# A helical minibinder against a metallo-beta-lactamase domain

The starting design was a 66-residue minibinder that laid two helices against a metallo-beta-lactamase domain-containing protein from an unclassified Bacillota bacterium. All structures and binding changes described here came from a computer model's assessment of predicted interfaces, with nothing measured.

Target sequence: MVSSVVKENTMEIKTIVTGVLQTNTYLVINEGGKDAVLIDPAADSGIILEEIAESDVNLKAILITHGHFDHIGEVDFIRQHFNVPVYAHKDEANMMKNEKENLSLIFFGRSIVAHADSYIDDGDILDFGEGLEFKCIVVPGHTSNSVCFYNDSYDFLVTGDTLMAGAIGRTDLNNTSAKMLANNIEEKLLVLPDHTVVYPGHGYKTKIIVEKESNPFL

Starting binder sequence: GSMTKAQWEAQRNFLLGQRDNLKKQLKDTREEEAKTGSPKLKEKIKELERALEFVEKEIRELPPPP

In silico complex, binder last:
Amino acid sequence: MVSSVVKENTMEIKTIVTGVLQTNTYLVINEGGKDAVLIDPAADSGIILEEIAESDVNLKAILITHGHFDHIGEVDFIRQHFNVPVYAHKDEANMMKNEKENLSLIFFGRSIVAHADSYIDDGDILDFGEGLEFKCIVVPGHTSNSVCFYNDSYDFLVTGDTLMAGAIGRTDLNNTSAKMLANNIEEKLLVLPDHTVVYPGHGYKTKIIVEKESNPFL
Amino acid sequence: GSMTKAQWEAQRNFLLGQRDNLKKQLKDTREEEAKTGSPKLKEKIKELERALEFVEKEIRELPPPP
């Protein structure tokens, strides 16, 4: 293996597409290649476990963008398996525990629930060392307290279902409006540097500048 | 409504993309289940069917184009 070239000077973000709704679960690996954070472990724990094992990393934490069922399905399993903390906004954590509010009953007719260990809020900084530093940006609209995770050192943003390539999160599930969400995205996300790479909850990655220029909702 | 034509088309295209993806997954999973008889695949088929029904309802409930 060309072991040192891939690991030494960039942060690796592995996209693990999981579940029937094809949620992007992200394994964010620090610049040394030793430690990682997992974001939105949505489904298919076997695939997630295989990817973590193949990457030969120490998982430090689980971060949750929002509490909908299709982003949380393996949270409790992975948390227990690796004995790592789960970070979520308090109100999203309350949603995660409620199969009606997280929509698992409506979509699948069965309960999918999960639990957080630590609560995060707008402006919080989570630092797991060696470049694994995330500024929490709360962007209401898709859910009441959806969180985007911004790494300014490596110029990427994990947006869950708030901002996606050519789209924004649906707002009809939470009695909010597309105009309100679009305004919040403009105020809180489109102010980030143009070259910031966006890793959404569904679909392909994009950039802030691309969405500024071509997203029909913004 | 209040949506622009471009916004309406983006929302509709997103839902149609979800529908088409779920249909493809369902077709592929049914073929694999037919070969294996897997209870795990039978459960996945049920999830796909429910998700497809939900997305098709969302498409039907879109407002008329502006």

On the binder's first helix, Gln7 rested against the target's Pro216 and Phe217 and hydrogen-bonded to the Pro216 backbone. Further along, Asn21 and Gln25 hydrogen-bonded to a target loop, at Gln22 and the backbone of Val20 respectively.

From the second helix, Lys44 and Leu48 also touched target Val20. Glu47 and Arg50 lay against target Phe108, with Arg50 bonding to its backbone, and Phe54 met target Phe107. Salt bridges joined binder Glu47 to target Arg110 and binder Glu58 to target Arg170, although Glu58 also sat near the like-charged Asp172 of the target.

Each trial mutated the best design so far, called the parent. Mutated positions always belong to the binder.

## The first helix and the target's loops

Trial 1 changed Ala6 to Asp and Asn21 to Phe, and predicted affinity stood below that of the parent. Ala6 had only grazed target Pro216, while Asn21 had hydrogen-bonded to target Gln22. The variant could not be placed reliably. A phenyl ring cannot replace the amide's bond, which may explain the loss, but the new negative charge at position 6 could also have contributed.

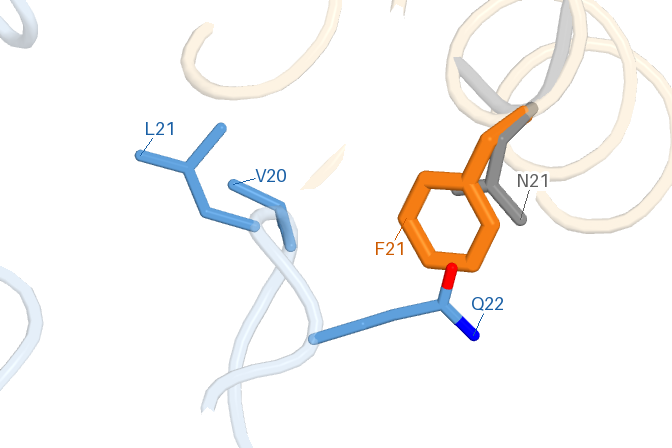
Asn21 to Phe, laid onto the parent's pose near target Val20, Leu21 and Gln22, with the old side chain gray, the new one orange and target residues blue. Each close-up shows one of several predicted models, with close polar atoms joined by dashes; a bond that most other predictions lack is treated as absent in the text.

Trial 2 changed Gln7 to Ile and Leu22 to Ile, which greatly reduced modelled binding. No dependable pose emerged. Leu22 had scarcely reached target Val20, whereas Gln7 had supplied both a backbone hydrogen bond and contact with target Pro216 and Phe217. Isoleucine has no polar tip for that bond, making position 7 the more obvious suspect, though the pair was not separated.

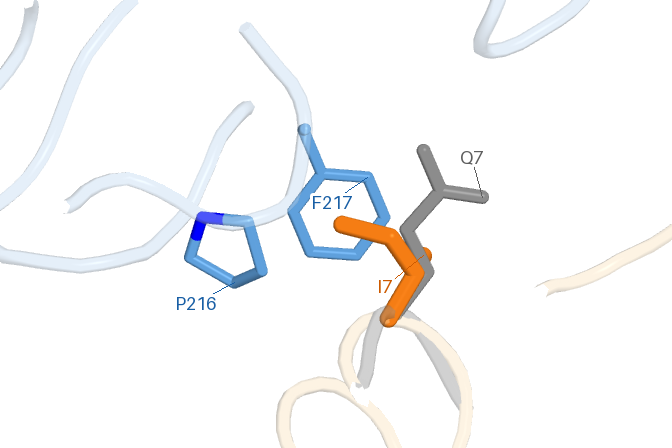
Gln7 to Ile, overlaid on the parent's pose beside target Pro216 and Phe217.

In trial 3, Leu22 to Phe was predicted to be an improvement. Where leucine had brushed target Val20, phenylalanine settled against target Leu21. The larger ring probably reached nonpolar surface that leucine left uncovered. Phe22 was carried forward.

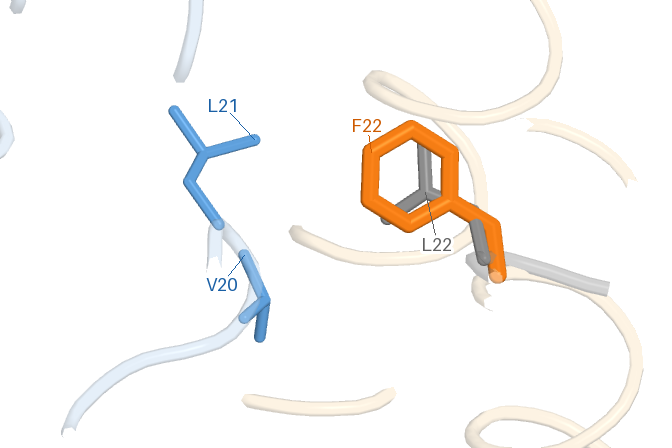
Leu22 to Phe beside target Val20 and Leu21.

## Polar side chains along both helices

Trial 4, Arg50 to Met, was expected to leave the binder less able to bind. Both residues lay against target Phe108, and binder Phe54 even gained contact with target Arg170, so the contacts did not readily explain the decline. Methionine does lack arginine's charged, hydrogen-donating tip, which had reached the target backbone in the starting design and may have mattered here.

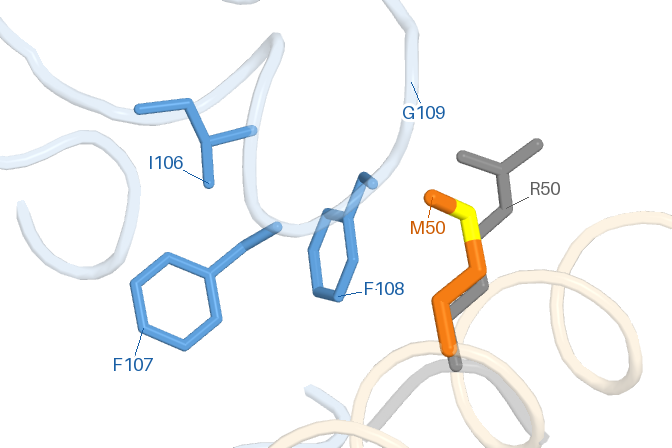
Arg50 to Met beside the target stretch from Ile106 to Gly109.

After trial 5, Gln7 to Arg with Glu43 to Gln, computed affinity fell below the parent's. Arg7 kept glutamine's contacts and added a hydrogen bond to the backbone of target Phe217, while binder Arg50 gained backbone bonds to target Ile106 and Phe107. On the second helix, however, Glu43 had lain against target Arg110 in a salt bridge, and neutral Gln43 hardly met it. Either mutation could have been responsible, and the extra hydrogen bonds did not bring a better prediction.

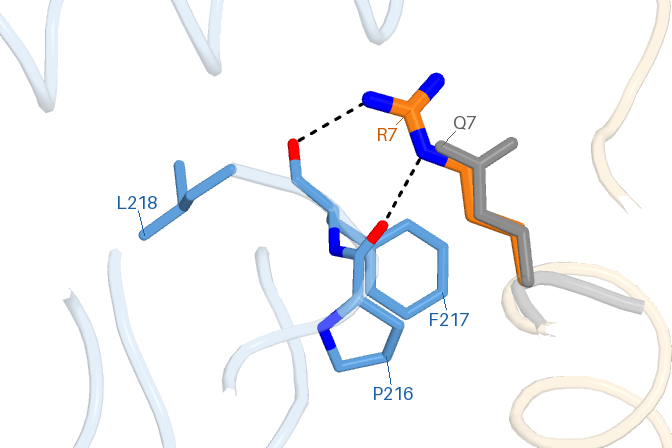
Gln7 to Arg near target Pro216, Phe217 and Leu218.

## Around the target's Val20 and Phe108

Trial 6 changed Glu47 to Ile and Ala51 to Ile, and sharply weakened predicted binding. Glu47 had touched target Val20 and Phe108 while pairing with Arg110, and Ala51 had touched target Phe107. The model found no trustworthy arrangement for the variant. Isoleucine cannot form the salt bridge, and its branch next to the backbone may sit awkwardly in a helix at either position.

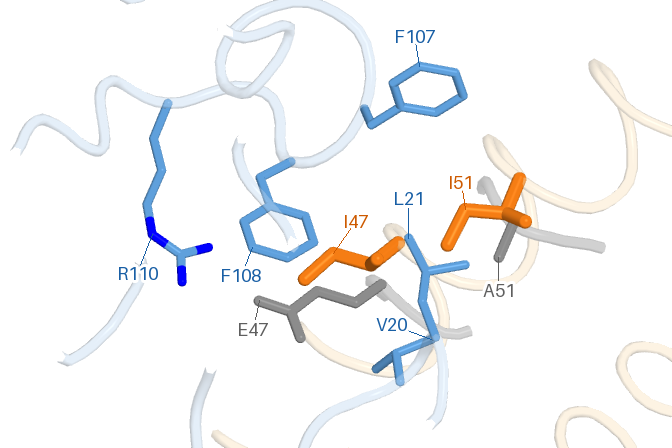
Glu47 to Ile and Ala51 to Ile among target Val20, Leu21, Phe107, Phe108 and Arg110.

In trial 7, Gln25 to Val was a large setback in the model. Glutamine had reached from the first helix to hydrogen-bond with the backbone of target Val20, and with valine the binder's placement became uncertain. Valine is shorter, nonpolar and less suited to a helix. The result suggested that the backbone bond helped hold this loop against the binder.

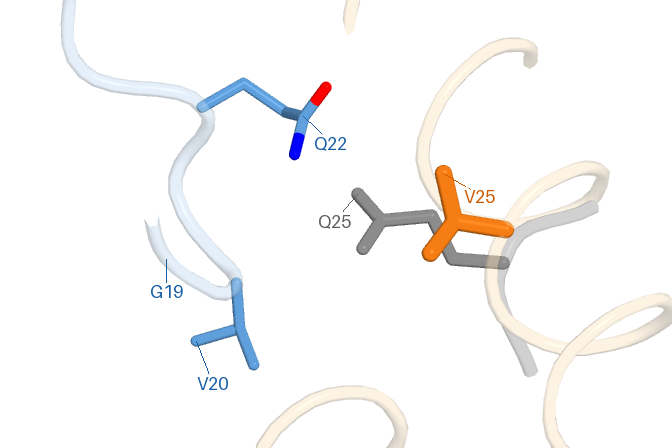
Gln25 to Val near target Gly19, Val20 and Gln22.

Trial 8, Ala51 to Leu, was predicted to leave the binder better able to bind. Alanine had reached only target Phe107, but leucine touched Val20, Leu21, Phe107 and Phe108, linking the target's loop to its aromatic helix. Binder Arg50 also gained a backbone bond to target Ile106 and contact with Gly109, although binder Glu58 again lay near target Asp172. Leucine, which suits helices well, appeared to fill a hydrophobic hollow too large for a methyl group. Leu51 joined the parent.

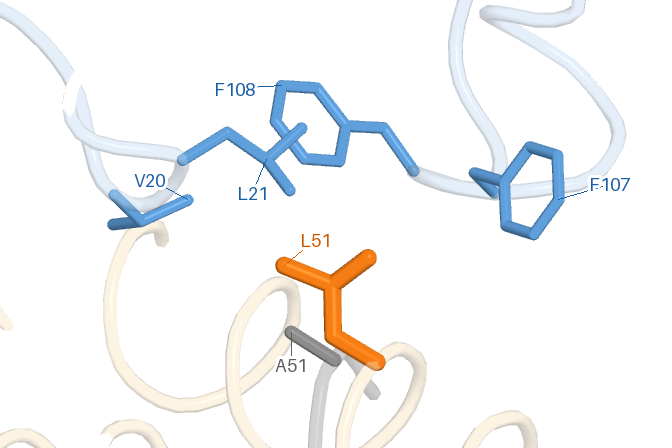
Ala51 to Leu among target Val20, Leu21, Phe107 and Phe108.

With Glu47 to Tyr and Phe54 to Ala in trial 9, predicted affinity stood far below the parent's. The variant had no reliable pose. Tyrosine removed the charge that paired with target Arg110 and put a bulky ring beside Phe108, while alanine removed the ring that had covered target Ile106 and Phe107. Both were plausible costs, and their shares could not be told apart.

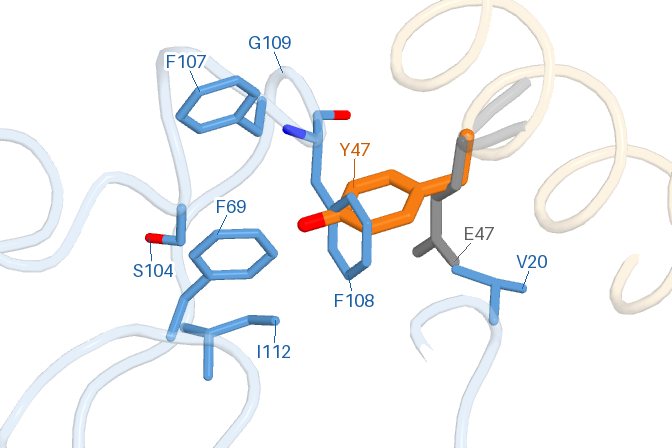
Glu47 to Tyr, superimposed on the parent's pose near target Val20, Phe107, Phe108 and Gly109.

## The start of the first helix

Trial 10, Gln7 to Asn, greatly reduced computed binding. Asparagine keeps the amide but is one carbon shorter, and the model could no longer position the binder with confidence. Glutamine's length probably allowed it to lie along target Pro216 and Phe217 while bonding to the backbone. Asparagine's weaker preference for helices may have added to the loss.

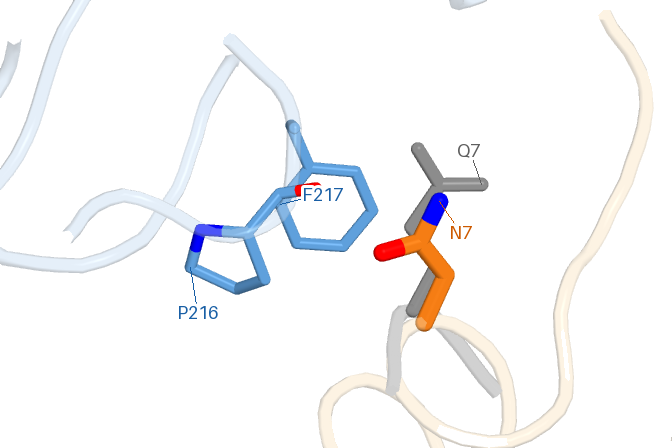
Gln7 to Asn, laid onto the parent's pose beside target Pro216 and Phe217.

Trial 11, Ala6 to Lys with Lys40 to Arg, was a likely improvement according to the model. Lys6 only skimmed target Pro216, as alanine had, and position 40 on the second helix made no lasting target contact with either residue. The contacts therefore did not explain the gain. Both mutations were kept.

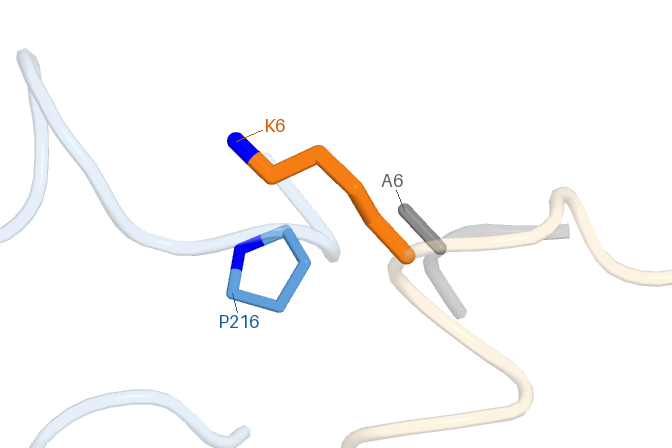
Ala6 to Lys beside target Pro216.

## The second helix and the target's arginines

Trial 12, Arg50 to Ala, was expected to leave the binder less able to bind. Arginine had bonded to the backbone of target Ile106 and lain across Phe108 and Gly109, whereas alanine made only a glancing contact with Phe107. Binder Phe54 traded target Ile106 for Arg170, and binder Lys6 came to rest against target Pro216. Together with the methionine result, this suggested that the position benefited from both length and a polar tip.

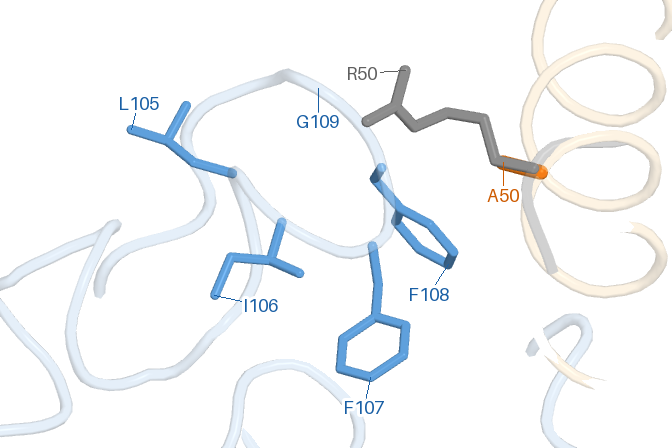
Arg50 to Ala beside the target stretch from Leu105 to Gly109.

After trial 13, Glu47 to Trp, modelled affinity stood far below that of the parent. Tryptophan touched target Phe108 and Arg110 but could not keep the salt bridge. Binder Glu43 also lost its packing against Arg110, and binder Arg50 its contact with target Gly109. The large ring seemed both to forfeit the charge pair and to unsettle its neighbours.

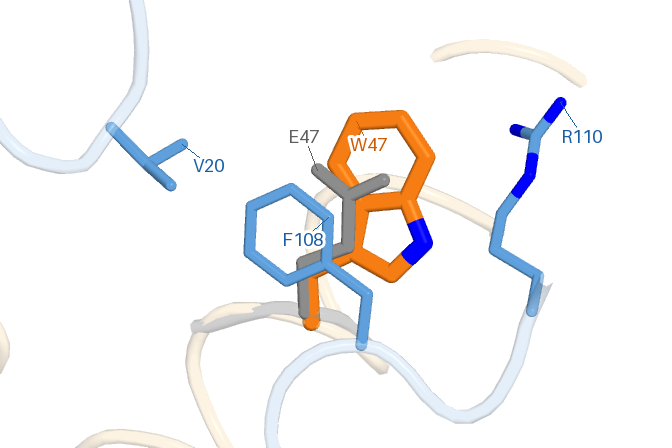
Glu47 to Trp near target Val20, Phe108 and Arg110.

Trial 14 changed Glu43 to Ile and Glu58 to Asp, which improved predicted binding. Ile43 gave up the salt bridge to target Arg110 but stayed against that residue, perhaps using the nonpolar part of its side chain. The shorter Asp58 kept the bridge to target Arg170 and remained near Asp172. Binder Lys6 also made fuller contact with target Pro216. Neither mutation could be credited alone, but the Glu43 bridge was evidently dispensable in this combination. Both passed into the parent.

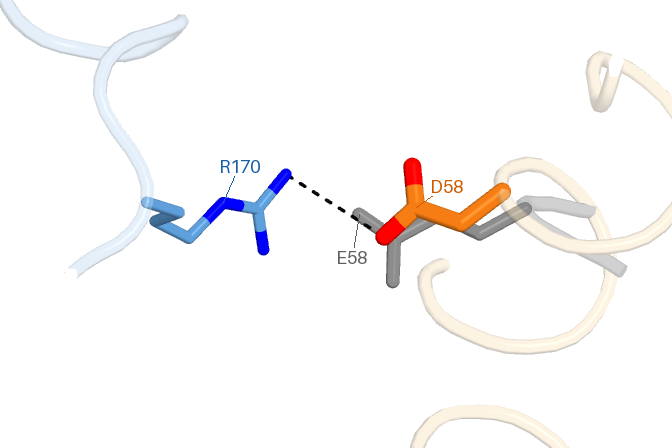
Glu58 to Asp beside target Arg170.

## The Pro216 edge and the Phe107 region

In trial 15, Lys6 to Arg was predicted to be a wash. Arginine preserved the contact with target Pro216 and added a hydrogen bond to the backbone of Ser214. A bond at the edge of an interface competes with water, which may be why it brought no clear benefit. The parent retained Lys6.

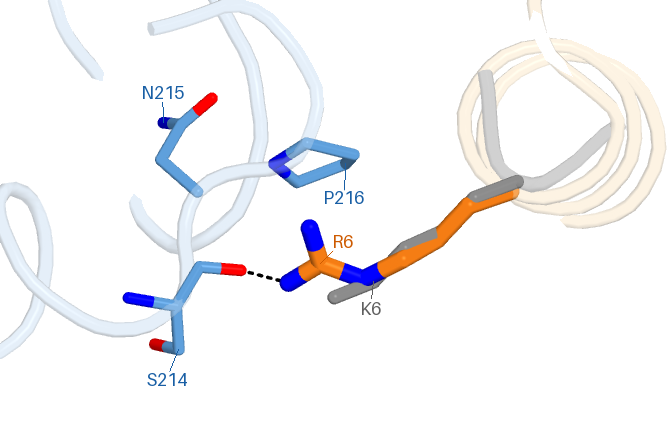
Lys6 to Arg near target Ser214, Asn215 and Pro216.

Trial 16, Leu51 to Pro, was expected to leave the binder less able to bind. Proline retained contact with target Phe108 but lost Val20, Leu21 and Phe107. It probably left the hollow underfilled, and its lack of a backbone amide hydrogen may have strained the helix.

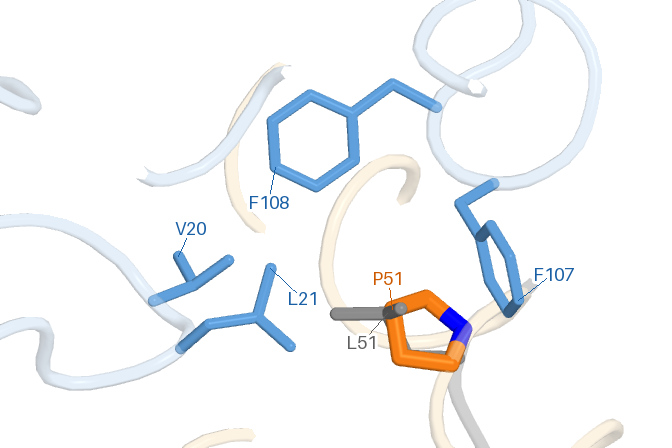
Leu51 to Pro among target Val20, Leu21, Phe107 and Phe108.

With Lys44 to Arg and Leu51 to Asn in trial 17, predicted affinity fell far below the parent's, and no credible pose remained. Lys44 had lain against target Val20, and arginine was a fairly conservative replacement. Asparagine put a polar amide into leucine's hydrophobic surroundings and seemed the likelier cause, although neither mutation was tested alone.

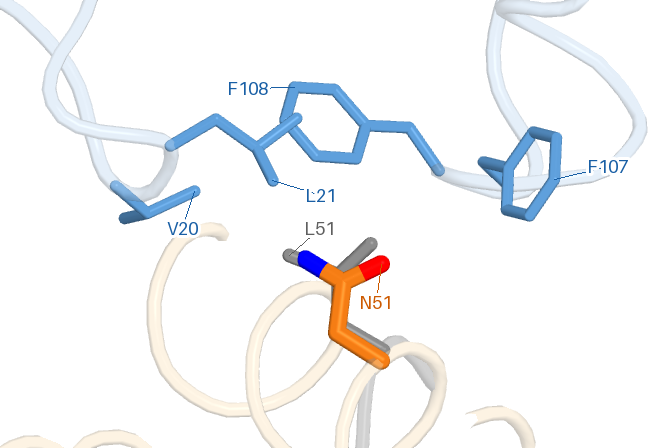
Leu51 to Asn, overlaid on the parent's pose among target Val20, Leu21, Phe107 and Phe108.

## The whole interface

The best design came from trial 14 and carried Lys6, Phe22, Arg40, Ile43, Leu51 and Asp58. Its interface was modelled with confidence, and its predicted binding was far better than that of the starting design.

Final binder sequence: GSMTKKQWEAQRNFLLGQRDNFKKQLKDTREEEAKTGSPRLKIKIKELERLLEFVEKDIRELPPPP

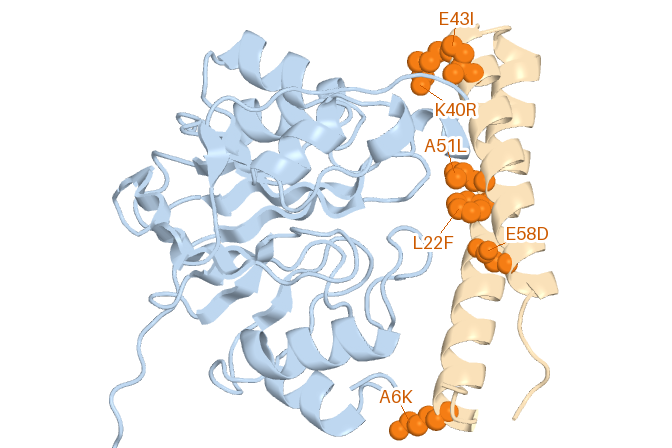
The final complex, with the target pale blue, the binder pale orange and side chains that differ from the start shown as orange spheres.

The predictions favored well-fitted hydrophobic side chains over the target's Val20, Leu21, Phe107 and Phe108. Binder Leu51 and Phe22 each helped as single mutations, and Leu48 and Phe54 contacted the same surface. Around them, the model favored long polar residues able to reach the target backbone: Gln7 at Pro216, Gln25 at Val20 and Arg50 at Ile106. It also favored keeping binder Glu47 opposite target Arg110. An acid at position 58 stayed paired with target Arg170, while position 6 accepted lysine or arginine about equally.

The changes to avoid, on these predictions, were shortening Gln7, making position 25 or 50 nonpolar, replacing the acid at 47 with a bulky uncharged residue, and putting proline or probably a polar side chain at 51.